# Nanobody variants against a rhodanese domain-containing protein

The target is a rhodanese domain-containing protein from Microbotryomycetes.

Target sequence: MAQQPEETPWHAAFPTPSRSLADSSLATISAEELRKKVEEQSDMFKRDFLVVDVRRTDFEDAFIKGAVNLPAHSFYPTLPSLLPILSRYRAVIFHCQSSSGRGPRCAGWYQDALDEANISKEQSQAVVLTGGIKAWVKAYGDDENVTVKLGDNGRKM

Starting nanobody, numbered sequentially along the chain: EVQLLESGGGEVQPGGSLRLSCAASGFTFSNADMSWYRQAPGKQREWVSIIMSDGATFYAESVKGRFTISRDNAKNTLYLQMSSLRAEDTAVYYCAREKNYDDDYDWYYPYDYWGQGTLVTVKP

The two are predicted to dock like this:
Amino acid sequence: MAQQPEETPWHAAFPTPSRSLADSSLATISAEELRKKVEEQSDMFKRDFLVVDVRRTDFEDAFIKGAVNLPAHSFYPTLPSLLPILSRYRAVIFHCQSSSGRGPRCAGWYQDALDEANISKEQSQAVVLTGGIKAWVKAYGDDENVTVKLGDNGRKM
Amino acid sequence: EVQLLESGGGEVQPGGSLRLSCAASGFTFSNADMSWYRQAPGKQREWVSIIMSDGATFYAESVKGRFTISRDNAKNTLYLQMSSLRAEDTAVYYCAREKNYDDDYDWYYPYDYWGQGTLVTVKP
């Protein structure tokens, strides 16, 4: 019965990003397009893209092969440290459960940080995976070439 | 309590159309991601389509272009418009409320909820 939902959203402590899905100012990728990239660039040491899964309490069941988990709740304050790491990737692809809230918010913060640092879109760009992990798992949850299931301890080499 | 009641199933000829409905109660329908699943005899339940709370829609490859998911938040009702029906579409169709996460307050409700199902039979 621990319900305190309307007092303060977790993101109220941080600025609103300048970009959103609602005004079409964030780049997107479909699950089908991302599946192709994951299969085509199977060598994780050579990928020119990185999937950033921003789930926290709902990080369960499965994740996209090669993704890193950087929870949305700490993303903004750690972004100055993350920028030199993430900006090495041509595409940094954000998602949450459905990519309607946390994912686009983090993508917007990342793109704003790139713009403030004068990092061109040719070097690195924020991208949102449409439909999030929810749509991904429905389409590809059983495909071990592109999805890691957490029921096997989450660690696959 | 969450309740989902499917209707609109029946027998149909190949190439025909049906519209399924799912009446929902016991939760804030407009905040939920809603799905259709189906289960043919002797097979595992498979996902058919989802409509997110923001209106975004996604489809299994086997039904893309033939089925359309929609919602009416004023009536708390989920729909599946099925057209160009084939024998392999014969199944019990289930309405589901997907696991729910509140993006503003970090609440996670890790349970899917399911209806009782409605039978669709595509005759030879």

All structures and binding effects described here are computed predictions rather than measurements.

## Step 1: Y105W

Y105W makes predicted binding weaker, so the starting design remains the current lead. In CDR3, Y105 lies against target E6, T8 and P9. The variant cannot be placed reliably, but tryptophan may be too bulky for this loop.

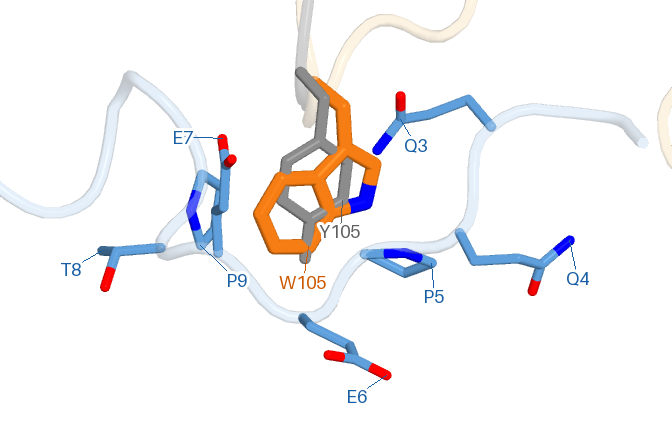
Y105W near target E6, T8 and P9, with the old side chain gray, the new one orange and target residues blue. Each close-up shows one of several predicted models, with close polar atoms joined by dashes; only those that persist from model to model count as bonds in the text.

## Step 2: E98W/D106N

With E98W/D106N, the binder is expected to bind much less tightly. Both CDR3 acids form salt bridges in the current lead, E98 with target K138 and D106 with target R56. The new contacts are uncertain, but losing two complementary charges is a plausible cause.

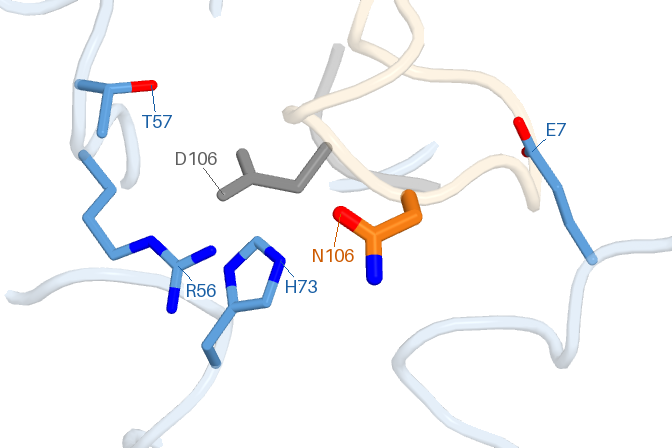
D106N with target R56, T57 and H73.

## Step 3: D33Y/D103F

Once D33Y/D103F is in the sequence, predicted affinity is much lower. D33 in CDR1 pairs with target K134, while D103 in CDR3 pairs with target R102. No dependable pose emerges, though neither aromatic replacement could maintain a salt bridge.

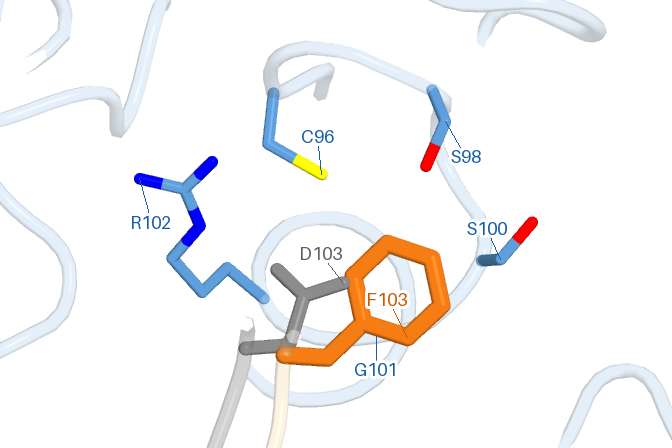
D103F with target S100, G101 and R102.

## Step 4: M52F/Y101N

M52F/Y101N weakens modelled binding. M52 in CDR2 rests against target S98, G131 and K134, and Y101 in CDR3 against target D58 and R102. The variant's placement is unresolved. A rigid ring may fit less well than flexible methionine, and asparagine offers less packing surface than tyrosine.

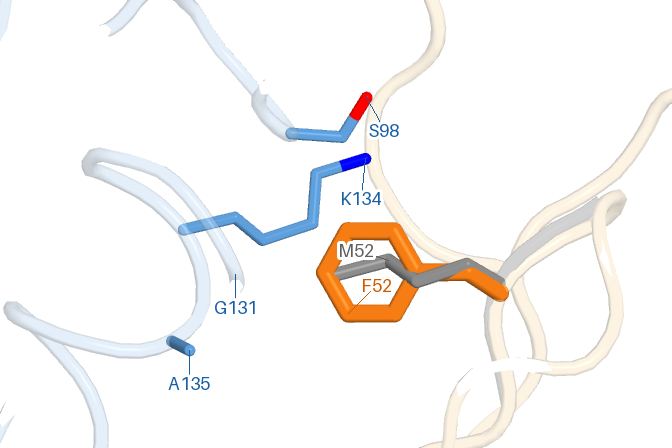
M52F with target S98, G131 and K134.

## Step 5: Y105N/Y108K

With Y105N/Y108K, binding is expected to be much looser. In the current lead's CDR3, Y105 meets the target's N-terminal loop, while Y108 touches target D58 and hydrogen-bonds to E60. Without a reliable pose, the likely costs are two lost rings, which a positive charge near those acids apparently cannot offset.

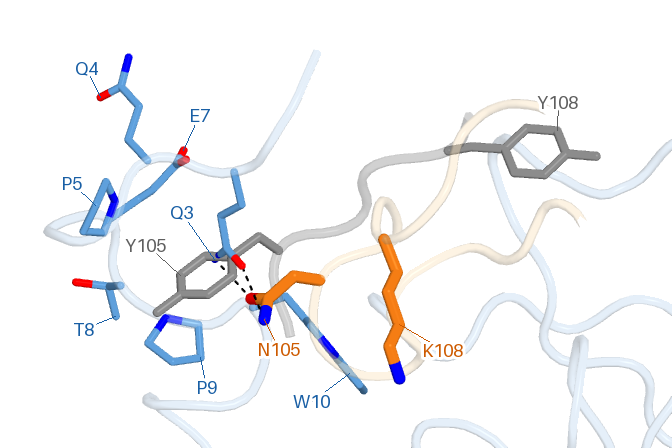
Y105N/Y108K with target E7, T8, P9 and W10.

## Step 6: I50L/D104E

With I50L/D104E in place, computed affinity is higher, and this variant becomes the current lead. In CDR2, L50 contacts target K134 as isoleucine does. In CDR3, E104 keeps the backbone hydrogen bond with target W10 and the hydrogen bond to H11, while its packing moves from target P9 to H11. These small differences do not reveal which mutation helps.

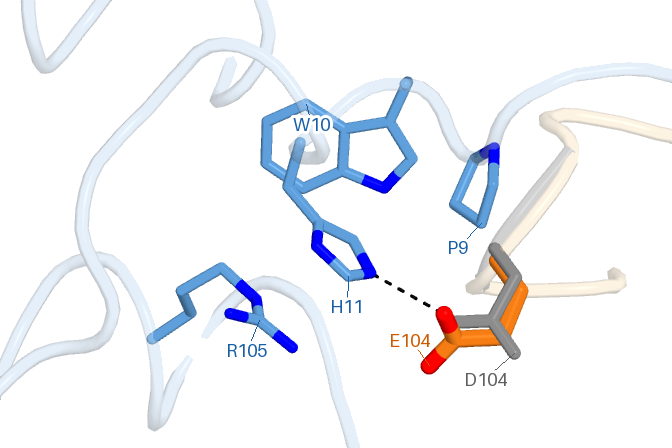
D104E with target P9, W10 and H11.

## Step 7: F58D/Y108N

F58D/Y108N makes predicted binding much weaker. F58 in CDR2 covers target T130, G131 and A135, a small uncharged patch where burying aspartate would probably be costly. Y108N also removes the ring that lies against target D58 and E60. The resulting interface is uncertain.

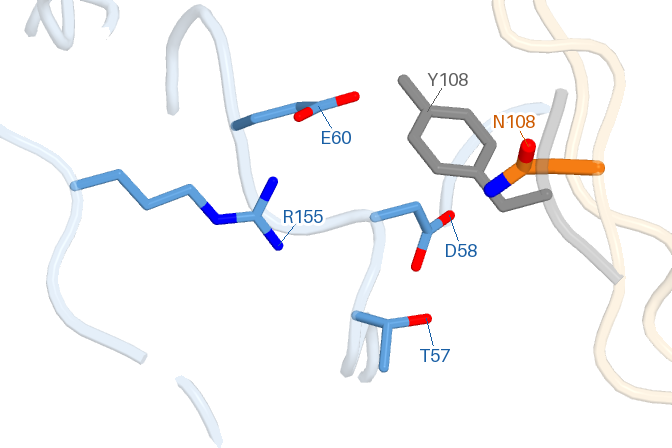
Y108N with target T57, D58 and E60.

## Step 8: Y101N/P110K

With Y101N/P110K, the binder is expected to hold far less tightly. In the current lead, Y101 contacts target D58 and hydrogen-bonds to R102, whereas P110 only grazes target E60. No trustworthy pose results. Lost tyrosine contacts may matter, as may the loss of proline's restraint on CDR3.

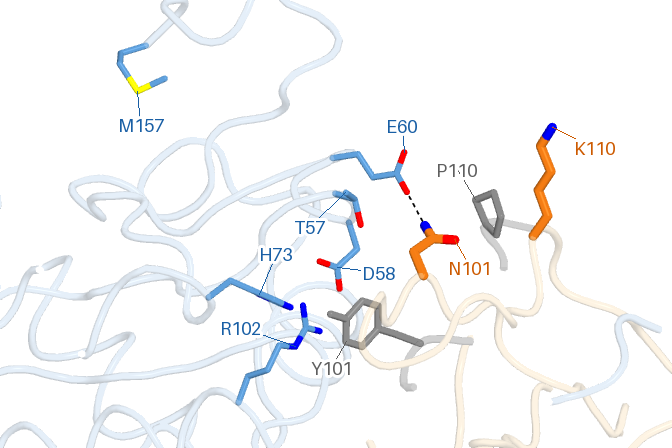
Y101N/P110K with target D58, E60 and R102.

## Step 9: M52Y/D106W

Once M52Y/D106W is introduced, modelled affinity is lower. Y52 keeps methionine's contacts and adds hydrogen bonds to the backbone of target G131 and A135. W106 gives up target R56, T57 and H73 for P5 and E6. The binder shifts, and its D103 picks up target R56 while its Y101 loses target R102. The added bonds apparently do not repay the disruption.

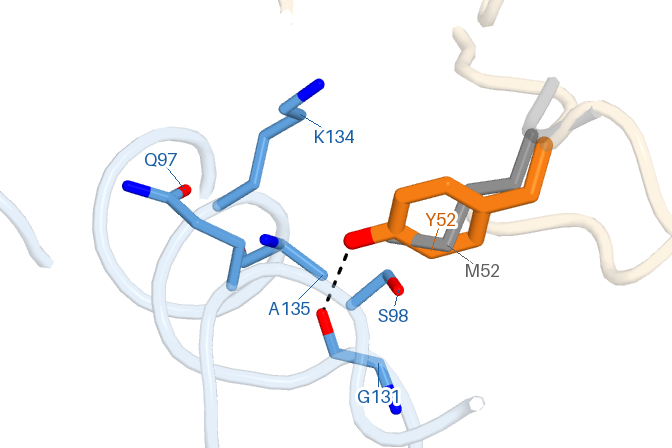
M52Y with target S98, G131, K134 and A135.

## Step 10: D103F/Y105Q

D103F/Y105Q greatly weakens computed binding. The pair removes the acid that meets target R102 and the ring that lies along target E7, T8 and P9. Either loss could contribute, and the variant's position is too uncertain to say more.

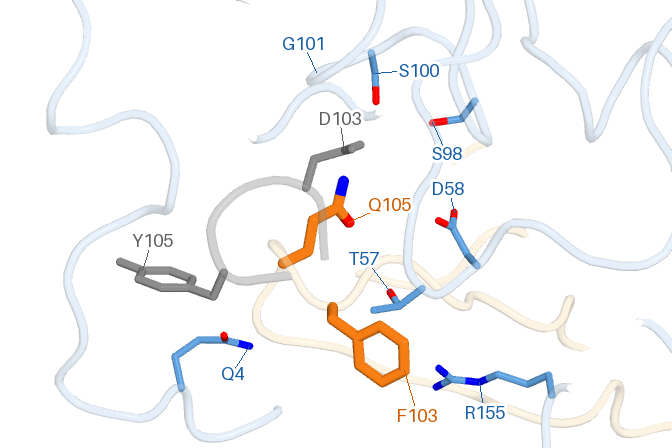
D103F/Y105Q laid onto the earlier design's pose, with target Q4, T57, S100 and G101.

## Step 11: A56N/E104D

With A56N/E104D, the binder is expected to bind more tightly, and both mutations enter the current lead. In CDR2, A56 has no steady contact, and N56 only brushes target T130. Restoring D104 returns its packing from target H11 to P9 and keeps both hydrogen bonds. The contacts do not clearly explain the gain, but glutamate at 104 is evidently dispensable.

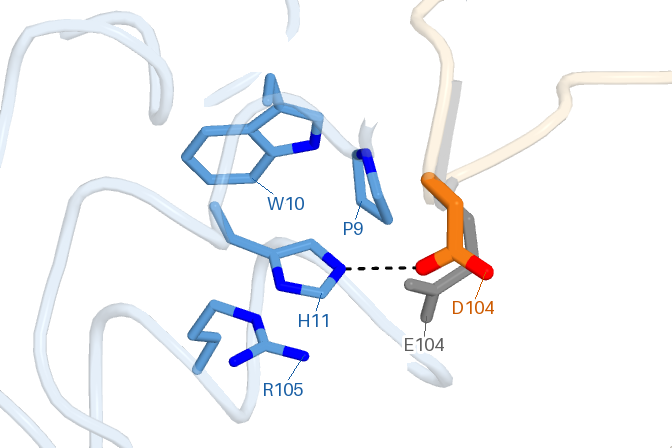
E104D with target P9, W10 and H11.

## Step 12: Y101R

Once Y101R is in the sequence, predicted affinity is lower. Arginine keeps contact with target D58 and hydrogen-bonds to T57, but loses tyrosine's contact with target R102. Binder D104 also loses its backbone bond with target W10, and binder D106 lets go of target T57 and H73. This suggests that tyrosine helps seat the surrounding loop.

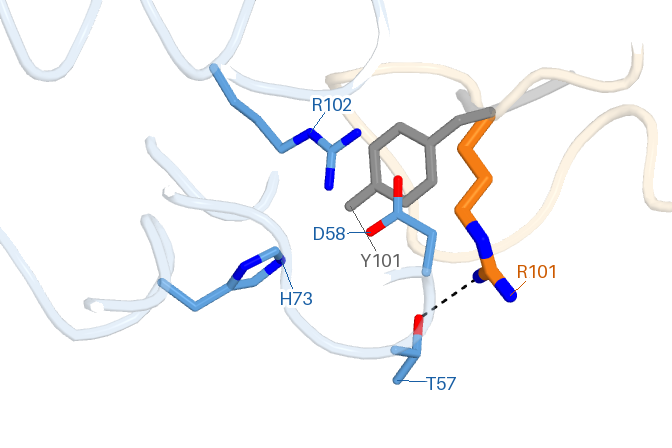
Y101R with target T57, D58 and R102.

## Step 13: E98D/Y101N

E98D/Y101N makes modelled binding weaker. The shorter D98 still bridges to target K138, while N101 trades packing against target D58 and R102 for a hydrogen bond to E60. The pose moves: binder D103 leaves target W10, G101 and R102 for R56, and binder D102 takes over target R102. The rearranged salt bridges seem not to replace the original fit.

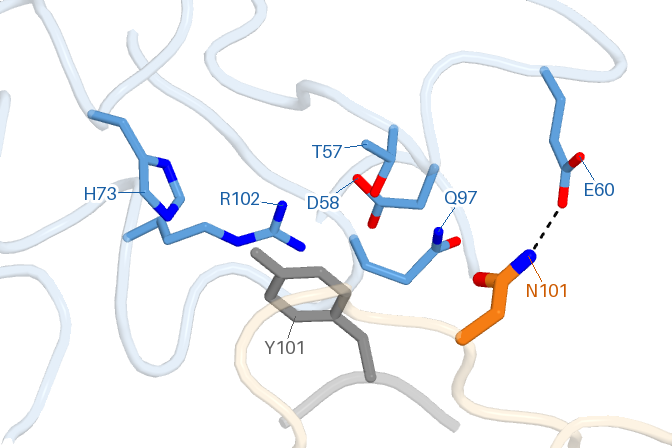
Y101N with target D58, E60 and R102.

## Step 14: S35R/Y101E

With S35R/Y101E, much looser binding is expected. S35 in CDR1 sits at the edge of contact with target K138, so arginine could bring two positive charges together. Glutamate at 101 could likewise repel target D58. Both explanations are tentative because the complex cannot be modelled with confidence.

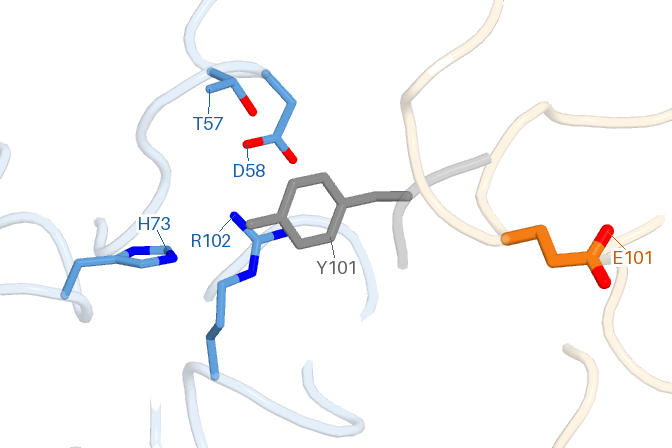
Y101E laid onto the earlier design's pose, with target T57, D58 and R102.

## Step 15: Y101D/D103Q

With Y101D/D103Q in place, computed affinity is far lower. D101 hydrogen-bonds to target Q97 but sits near the like charges of target D58 and E60. Q103 loses the bonds to target W10 and R102 and scarcely reaches T57. As the binder shifts, its D104 loses hydrogen bonds to target W10 and H11. Repulsion and lost anchoring probably outweigh new salt bridges elsewhere.

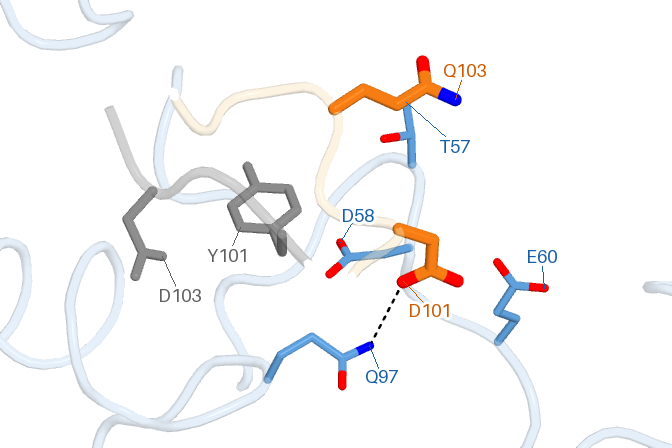
Y101D/D103Q with target T57, D58, E60 and Q97, the old binder laid onto the new pose.

## Step 16: L50P/N56Y

L50P/N56Y makes predicted binding much weaker. In the current lead, L50 touches target K134 and A135, and N56 lies at the rim near target T130. The new pose is unreliable. Proline may distort the strand supporting CDR2, or tyrosine may crowd the rim.

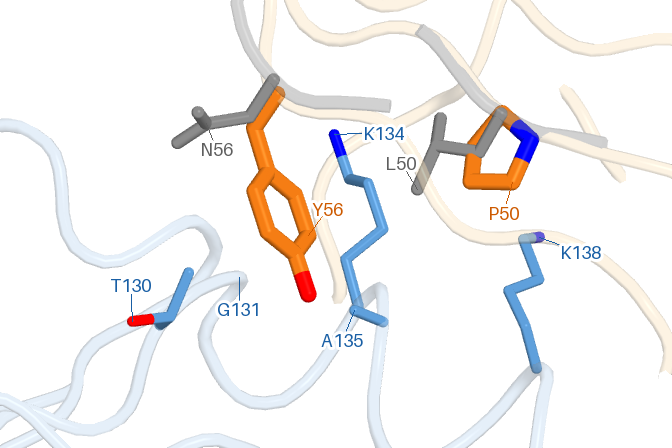
L50P/N56Y laid onto the earlier design's pose, with target T130, K134 and A135.

## Step 17: S53R

With S53R, the binder is expected to bind more tightly, making this the current lead. S53 in CDR2 has no persistent target contact, and arginine places a positive charge near target K134. That would ordinarily be unfavorable, so the contacts do not explain the improvement.

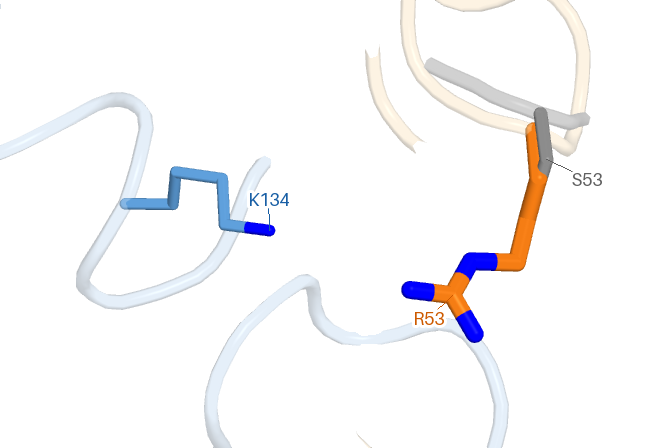
S53R with target K134.

## Step 18: F58M/K99V

Once F58M/K99V is introduced, predicted affinity is much lower, and the current lead stands. M58 keeps target A135 but exchanges G131 for K138 and A139. In CDR3, V99 retains the backbone hydrogen bond to target K134 but loses lysine's salt bridges with target E60 and D61. That loss is a plausible cause, though the two mutations are not separated.

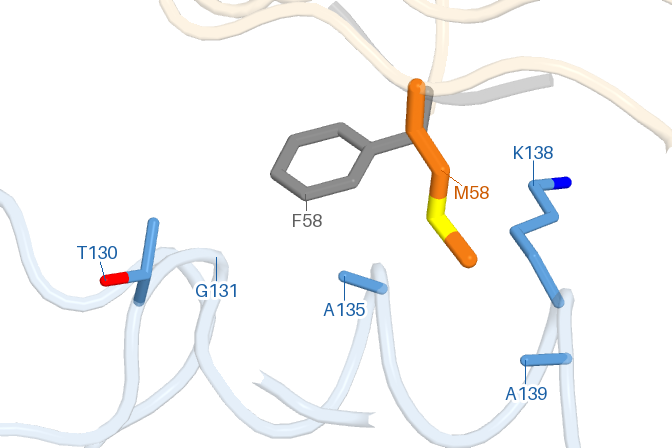
F58M with target G131, A135, K138 and A139.

## The final design and what the target favors

The best design carries I50L/S53R/A56N and is predicted to bind far better than the start, with a confidently modelled interface.

Final sequence: EVQLLESGGGEVQPGGSLRLSCAASGFTFSNADMSWYRQAPGKQREWVSLIMRDGNTFYAESVKGRFTISRDNAKNTLYLQMSSLRAEDTAVYYCAREKNYDDDYDWYYPYDYWGQGTLVTVKP

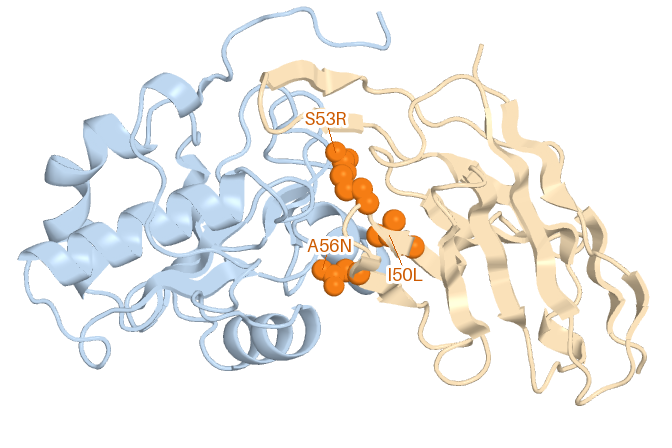
The final complex, with the target pale blue, the binder pale orange and side chains that differ from the start as orange spheres.

The predictions favor a binder that matches the target's charges site by site. Binder acids D33, E98, D103 and D106 meet target K134, K138, R102 and R56, respectively, while binder K99 meets target E60 and D61. Binder D104 holds target W10 and H11 through hydrogen bonds, which glutamate can also make.

Around these charges, the models favor tyrosines at binder positions 101, 105 and 108. The evidence is clearest at 101 and 105, where single mutations weaken predicted binding. Hydrophobic L50, M52 and F58 in CDR2 cover the target's G131, K134 and A135 patch, and framework Y37 and W47 meet target K138. Arginine is favored at binder position 53 without an evident contact explanation, while L50 and N56 are supported only in combination with other mutations.

Variants fare poorly in the predictions when they remove salt-bridging charges, replace the interface tyrosines, put acids at binder positions 58 or 101, or place proline at 50. Most of these warnings rest on paired mutations, so the cost of each alone remains uncertain.